# Design review: an antibody Fv against a bacterial cold-shock protein

Target, a bacterial cold-shock protein (residues unprefixed): MKIGQVKWFNDAKGYGFIVADGEDTDVFVHFSQIVMDGFRTLKEGMRVQFEPQQHDRGVMALQVQVLDDAINAIN

Starting Fv (heavy chain H: and light chain L:, each numbered sequentially): VH: QVQLQESGPGLVKPSETLSLTCTVSGFIVGDYDWHWVRQAPGKGLEWLGVIRKSGKTKYNTPFTSRLTISVDTSKNQFSLKLSSVTAADTAVYYCARDYQDSLDHWGQGTLVTVSS VL: EIVLTQSPDFQSVTPKEKVTITCRASQSGFNQIHWYQQKPDQSPKLLIKHDDELESGIPSRFSGSGSGTDFTLTINSLEAEDAATYYCQQDPNFRTTFGQGTKLEIK

In silico complex, binder last:
């Protein structure tokens, strides 16, 4: 498991990128890997926890969980 | 009203350091990633490097030993220094804003000539 | 390191024709292609971002497509003002690279 920050996420296309803490690596995230109730989305700057998966094309994020205080405030 | 503007000497002698500043208005320099890109006369675009809002830099491989990119948040500027220049460094130099991985705002460009 | 190869290098075209410019990446990746227009003595201008998204203020005759390693910029009814050099760009892992450029001239 790694921690990172959402670089950007496009709701219409259902994907975006995370930058892992301490790294210069783009980590691809598809909406299907976002663990949350309702509409699966991310916002620039959110802190997330994820399992990195190495592919020939790059790194993907699995089981993305938001750690941002904004989610806690909704509750 | 967004504007990026490059400034610095237009003529630099060989072996000296080329120094340019990009003055940013309409954006806070600390909120984005910023690039330097150059274009030799009649040639294509050549990426030099980026300074990220974190303060980390990434430089194109041929320039790693000669290039420094920095930010001055108090003046809302970022800068380029390229040491040990030769005639091959003669080019128009552009600064640009990175937003979501595309370069959506560019300065007008400034020609720097390296000549003895 | 990713190399972007554009085709053609140069094309002389007739107004109102459809023009297609290609950009091929040396490796497949998750990152997207962006397209820029540069007229003589001007700064580059962003046309298409993220493979196929038209930048605000850009005419709808411009479109982008492609995936994997093969990407295309299309101009669906060339106008005289479209005479320019076009560049594709990709930025995997904070490293930006540009294609070599495609120059369009109006005959």
């Amino acid at each position: 498991m790694k921690i990172g920050q959402v670089k950007w996420f496009n709701d219409a296309k259902g994907y975006g990128f995370i930058v892992a803490d301490g790294e210069d690596t783009d980590v691809f995230v598809h909406f299907s890997q976002i663990v949350m109730d309702g509409f699966r989305t991310l916002k620039e700057g959110m802190r997330v926890q994820f399992e990195p998966q190495q592919h020939d094309r790059g790194v993907m994020a699995l089981q993305v969980q938001v750690l941002d205080d904004a989610i806690n405030a909704i509750n | 009203q967004v504007q990026l503007q490059e400034s610095g000497p237009g003529l630099v002698k060989p072996s000296e350091t080329l120094s340019l500043t990009c003055t940013v208005s309409g954006f806070i320099v600390g909120d984005y990633d910023w690039h330097w890109v150059r274009q030799a006369p009649g040639k294509g675009l050549e990426w030099l490097g980026v300074i990220r809002k974190s303060g980390k830099t990434k430089y194109n491989t041929p320039f790693t030993s000669r290039l420094t990119i920095s930010v001055d948040t108090s003046k809302n500027q970022f800068s380029l220094k390229l040491s040990s220049v030769t005639a091959a460094d003669t080019a128009v130099y552009y600064c640009a804003r990175d937003y979501q991985d595309s370069l959506d705002h560019w300065g007008q460009g400034t020609l720097v000539t390296v000549s003895s | 390191e990713i190399v972007l190869t554009q085709s053609p290098d140069f094309q002389s075209v007739t107004p109102k024709e459809k023009v297609t410019i290609t950009c091929r990446a040396s490796q497949s990746g998750f990152n997207q292609i962006h397209w820029y227009q540069q007229k003589p003595d001007q700064s580059p201008k962003l046309l298409i971002k993220h493979d196929d998204e038209l930048e605000s203020g850009i005419p709808s005759r411009f479109s982008g497509s492609g995936s994997g390693t093969d990407f295309t910029l299309t101009i669906n009814s060339l106008e005289a003002e479209d005479a320019a050099t076009y560049y594709c760009q990709q930025d995997p892992n904070f490293r930006t690279t540009f294609g070599q450029g495609t120059k369009l001239e109006i005959k």

All structures and binding changes here are computational predictions, not measurements.

## 1. H:Q100L and L:N93H

Together, H:Q100L in CDR-H3 and L:N93H in CDR-L3 are predicted to impair binding severely. In the starting design, H:Q100 rests against W8, while L:N93 hydrogen-bonds with D26 through both backbone and side chain. The variant cannot be placed reliably on the target, so its contacts are unknown and neither replacement can be blamed alone. The starting design remains the incumbent.

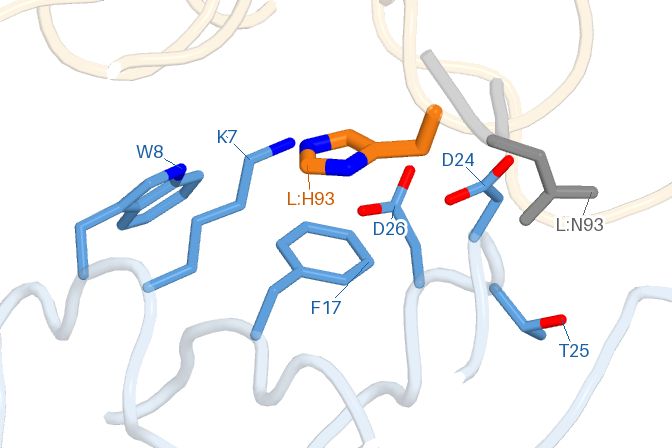
L:N93H laid onto the earlier pose near D24, T25 and D26, with the old side chain gray, the new one orange and target residues blue. These views use one predicted model apiece and draw its polar contacts as dashes; the discussion ignores those that don't recur across predictions.

## 2. L:G29T

L:G29T in CDR-L1 is predicted to improve binding. Glycine only grazes R57, whereas threonine hydrogen-bonds to it through its backbone. Nearby, L:F30 gains packing against H55, and L:Q32 loses its hydrogen bond to Y15. Since the new bond uses the main chain, the benefit may come from how the loop sits rather than from threonine's hydroxyl. This variant becomes the incumbent.

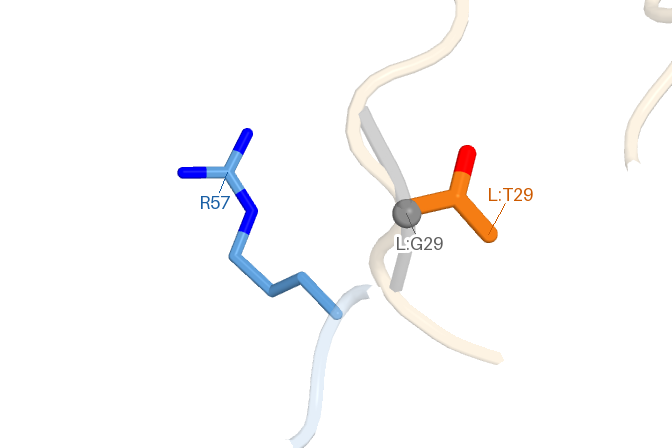
L:G29T beside target R57.

## 3. H:D101G

Predicted affinity is lower with H:D101G in CDR-H3. The aspartate forms a salt bridge with K7 and a hydrogen bond to W8, while glycine makes no lasting contact. Contacts from H:R52 to D24, H:K56 to G22 and L:F30 to H55 also drop away. The aspartate lies close to the similarly charged D26, but its favorable interactions appear to outweigh that repulsion, and it is retained.

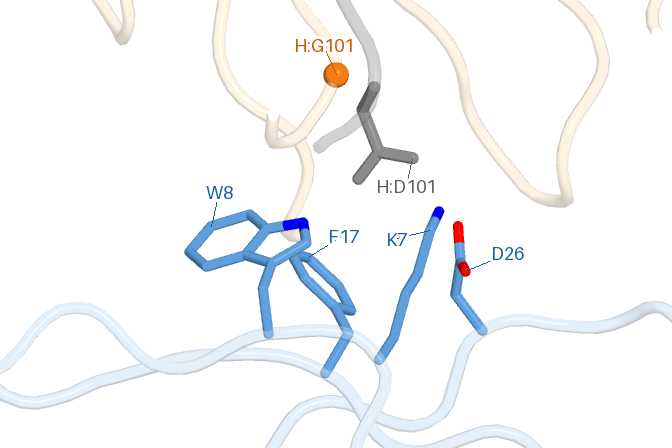
H:D101G with target K7, W8, F17 and D26.

## 4. L:D52L

The CDR-L2 replacement L:D52L is predicted to impair binding. A salt bridge with K13 gives way to a glancing contact, as leucine has no charge to offer the lysine. The lost pairing is the likely cause, although H:R52 also stops packing against D24 and H:K56 loses its hydrogen bond to the G22 backbone. The incumbent stands.

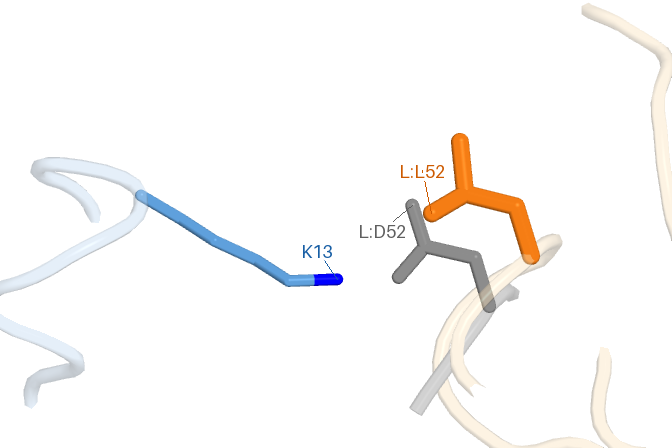
L:D52L beside target K13.

## 5. L:Q32I and L:H50I

With L:Q32I in CDR-L1 and L:H50I in CDR-L2, predicted affinity is lower. L:I32 lies against W8 and Y15 as the glutamine does. L:I50 packs against N10 and K13, giving up the histidine's contact with W8 and its backbone hydrogen bond to K13.

The salt bridge from L:E53 to K13 also disappears, along with H:R52 packing against D24 and the H:K56 bond to G22. Nonpolar contact may be a poor substitute for polar partners around K13, but the effects of the replacements cannot be separated. Neither is kept.

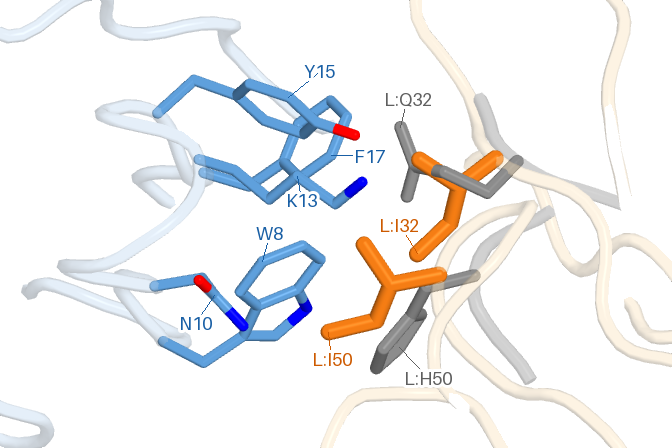
L:Q32I and L:H50I among target W8, N10, K13 and Y15.

## 6. L:F94W

L:F94W in CDR-L3 leaves predicted affinity about the same. Phenylalanine lies across K7, V19, D24 and T25. Tryptophan confines its packing to D24 and hydrogen-bonds to that residue's backbone, while H:R52 and H:S54 also gain hydrogen bonds with D24. The added polar contacts plausibly offset the narrower packing. The incumbent keeps phenylalanine.

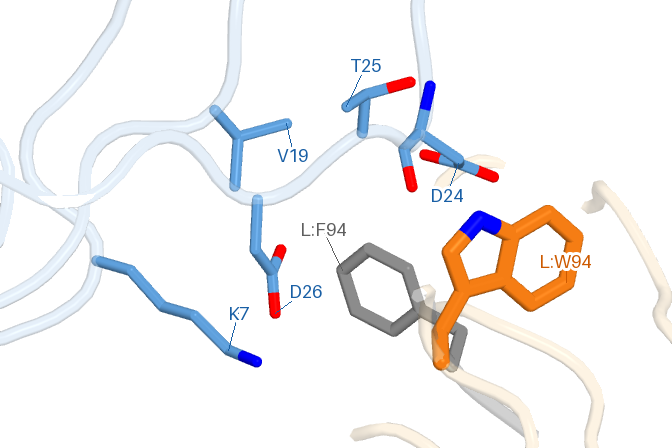
L:F94W with target K7, V19, D24 and T25.

## 7. H:Q100E

Binding is predicted to change little with H:Q100E in CDR-H3. Glutamate has nearly the shape of glutamine and likewise rests against W8, which suggests that this contact depends more on shape than on charge. The replacement is not carried forward.

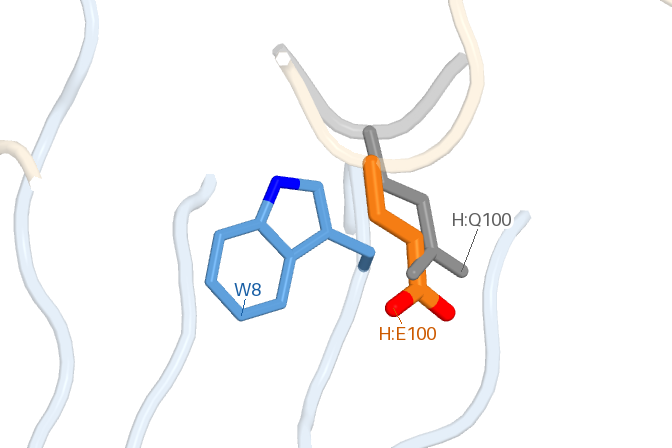
H:Q100E beside target W8.

## 8. H:K56R

Predicted affinity is higher with H:K56R in CDR-H2. Where lysine hydrogen-bonds to the G22 backbone, arginine forms a salt bridge with D24. H:R52 gains a hydrogen bond to the E23 backbone while losing its packing against D24, and L:H50 loses its packing against W8.

Both side chains are positive, so the advantage probably lies in geometry: arginine's longer reach and broad guanidinium group seem to suit this acidic target loop. The variant, which also carries L:G29T, is the new incumbent.

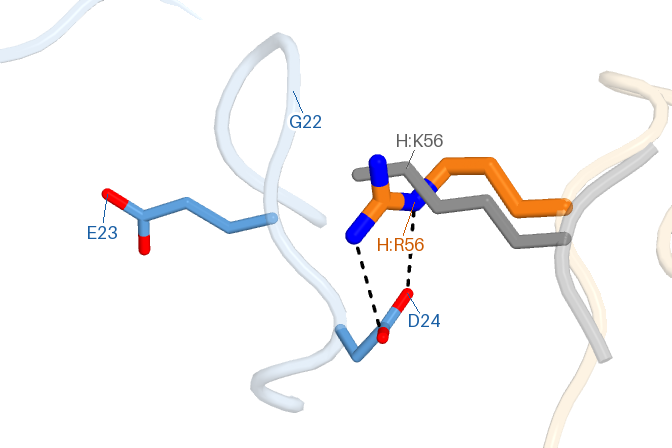
H:K56R with target G22, E23 and D24.

## 9. L:S28T

L:S28T in CDR-L1 has no appreciable effect on predicted binding. Serine and threonine both sit against R57, and the extra methyl group finds no new partner. Serine stays.

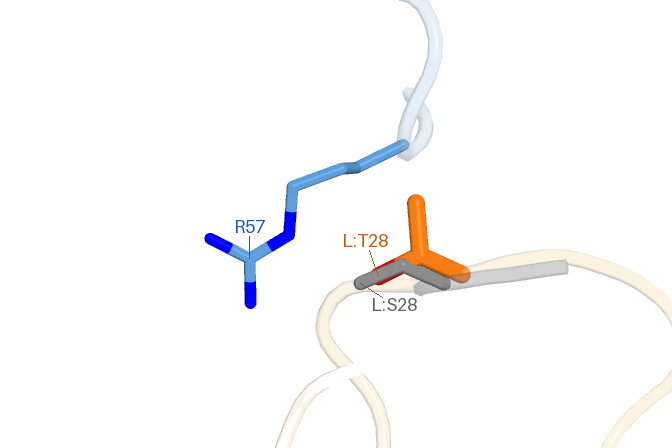
L:S28T beside target R57.

## 10. L:Q32P and L:D91N

Combining L:Q32P in CDR-L1 with L:D91N in CDR-L3 is predicted to improve binding. Proline keeps the glutamine's contact with W8 and exchanges Y15 for F17, another aromatic residue on the target's strands. At L:91, either side chain only brushes K7 and D26. L:H50 regains its packing against W8 and adds a hydrogen bond to N10. On the other hand, L:E53 loses its salt bridge with K13, and H:D101 again lies near the negative D26.

Proline may steady the loop against the aromatic surface, and asparagine may ease the crowding of negative charge near D26. Neither is tested alone, so the credit belongs to the pair, and both enter the incumbent.

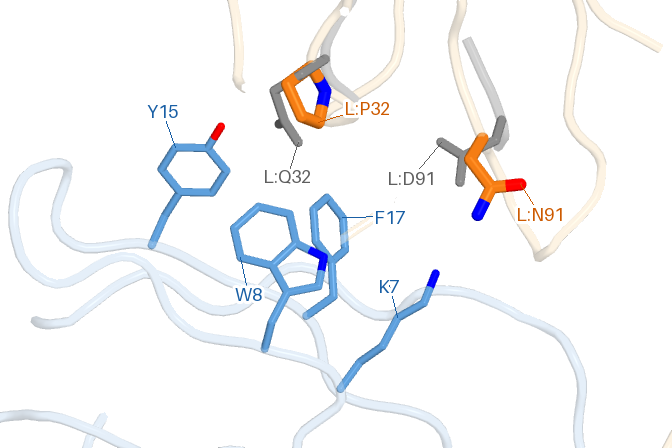
L:Q32P and L:D91N with target K7, W8, Y15 and F17.

## 11. L:N93S

Predicted affinity is essentially unchanged by L:N93S in CDR-L3. Serine reproduces the asparagine's packing against T25, its main-chain hydrogen bond to D26 and its bond to the D26 backbone. Either small polar residue seems able to fill this role, and the incumbent retains asparagine.

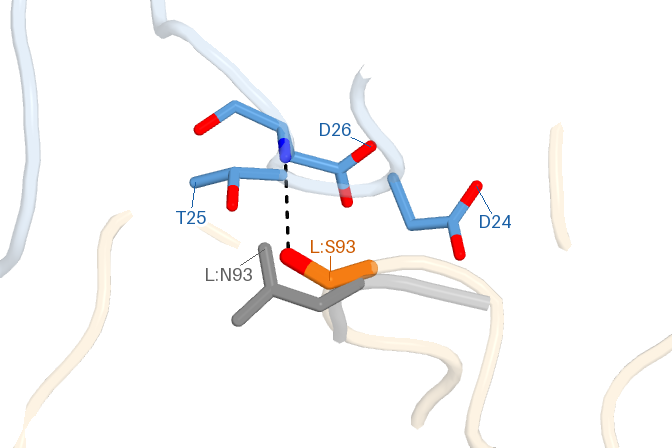
L:N93S with target D24, T25 and D26.

## 12. L:T29I

The CDR-L1 variant L:T29I is predicted to bind about as well as the incumbent. Isoleucine preserves the backbone hydrogen bond to R57, and L:F30 adds a backbone-to-backbone bond with the same residue. Threonine's hydroxyl therefore looks dispensable, but isoleucine brings no clear advantage and is not adopted.

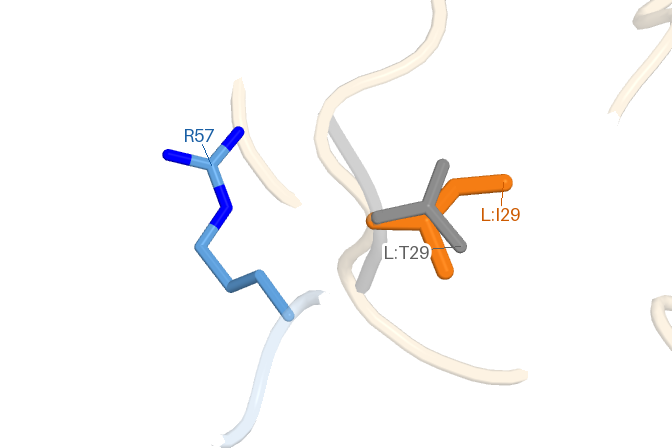
L:T29I beside target R57.

## 13. L:F30D

L:F30D in CDR-L1 makes little difference to predicted affinity. Phenylalanine packs against F17, F28, R57, G58 and M60. Aspartate keeps F17, F28 and R57, and adds a hydrogen bond to H55 and a salt bridge with R57. Elsewhere, H:R56 gains a hydrogen bond to the G22 backbone, and L:P32 loses its packing against F17.

This hydrophobic patch has a polar, positively charged rim, so interactions there may compensate for the lost ring. The incumbent is unchanged.

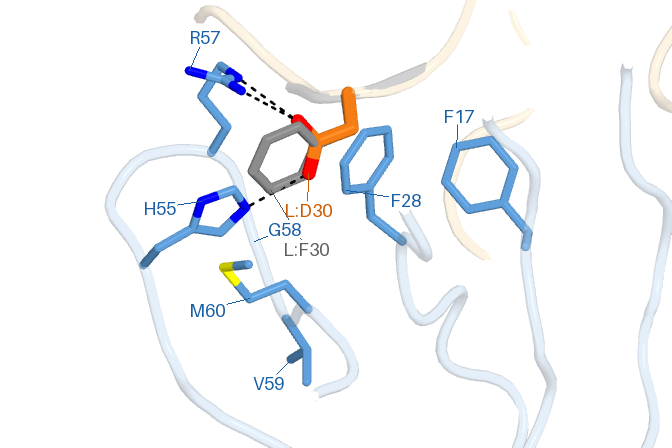
L:F30D among target F17, F28, H55, R57 and M60.

## 14. H:Q100E and L:T29G

Pairing H:Q100E in CDR-H3 with L:T29G in CDR-L1 leaves predicted binding roughly level. Glutamate again maintains the contact with W8. Glycine now keeps the backbone hydrogen bond to R57, although L:S28 loses its own bond to that residue.

Threonine thus seems less important here than in variant 2. Replacements adopted since then may hold the loop in place without it, though an offsetting effect of H:Q100E cannot be excluded. Neither replacement goes forward.

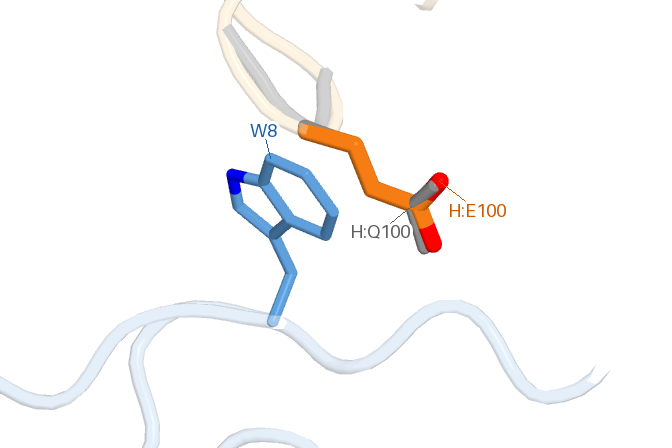
H:Q100E next to target W8.

## 15. L:N31L

With L:N31L in CDR-L1, predicted affinity stays about the same. Leucine still packs against F17 but cannot make the asparagine's hydrogen bond to D26. The bond from L:S28 to R57 is also lost, while H:D101 no longer sits close to D26. Reduced repulsion may balance the missing bonds. Asparagine is retained.

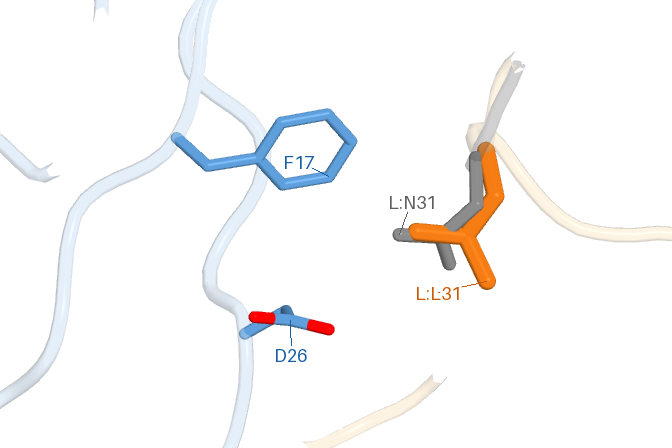
L:N31L with target F17 and D26.

## The final design

The best design overall is variant 10, which carries L:G29T, H:K56R, L:Q32P and L:D91N. Its predicted affinity is much higher than that of the starting design, and its interface is modelled with confidence.

Final Fv: VH: QVQLQESGPGLVKPSETLSLTCTVSGFIVGDYDWHWVRQAPGKGLEWLGVIRKSGRTKYNTPFTSRLTISVDTSKNQFSLKLSSVTAADTAVYYCARDYQDSLDHWGQGTLVTVSS VL: EIVLTQSPDFQSVTPKEKVTITCRASQSTFNPIHWYQQKPDQSPKLLIKHDDELESGIPSRFSGSGSGTDFTLTINSLEAEDAATYYCQQNPNFRTTFGQGTKLEIK

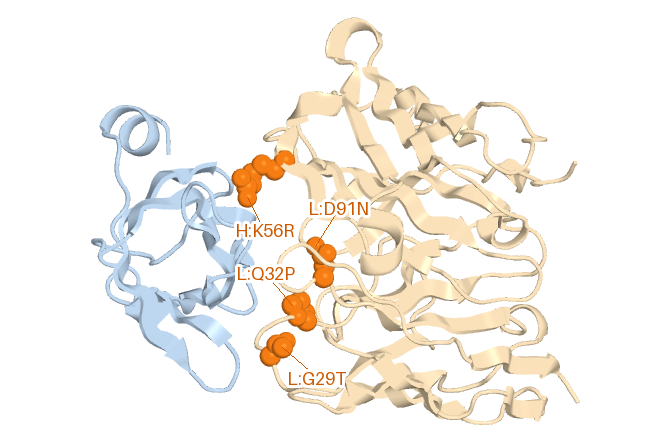
The final complex, with the target pale blue, the binder pale orange and the side chains that differ from the start as orange spheres.

## What this target wants from a binder

The predictions favor complementary charges: aspartate at H:101 for K7 and W8, aspartate at L:52 for K13, and arginine over lysine at H:56 for D24. H:R52 and H:K53 also form salt bridges, with D24 and E44 respectively, though neither is varied.

On the aromatic strand surface, the favored design places proline at L:32 against W8 and F17, accompanied by asparagine at L:91. Histidine at L:50 combines packing against W8 with hydrogen bonds to N10 and K13. Glutamine or glutamate at H:100 covers W8, and asparagine or leucine at L:31 covers F17.

Near R57, the backbone hydrogen bond from L:29 appears to matter more than the side chain, while L:30 accepts either phenylalanine for packing or aspartate for charge pairing. Along the loop from D24 to D26, the predictions support a small polar residue at L:93 and either phenylalanine or tryptophan at L:94.

The predictions argue against replacing the aspartate at H:101 with glycine or the one at L:52 with leucine. They also disfavor L:Q32I combined with L:H50I and, most strongly, H:Q100L combined with L:N93H.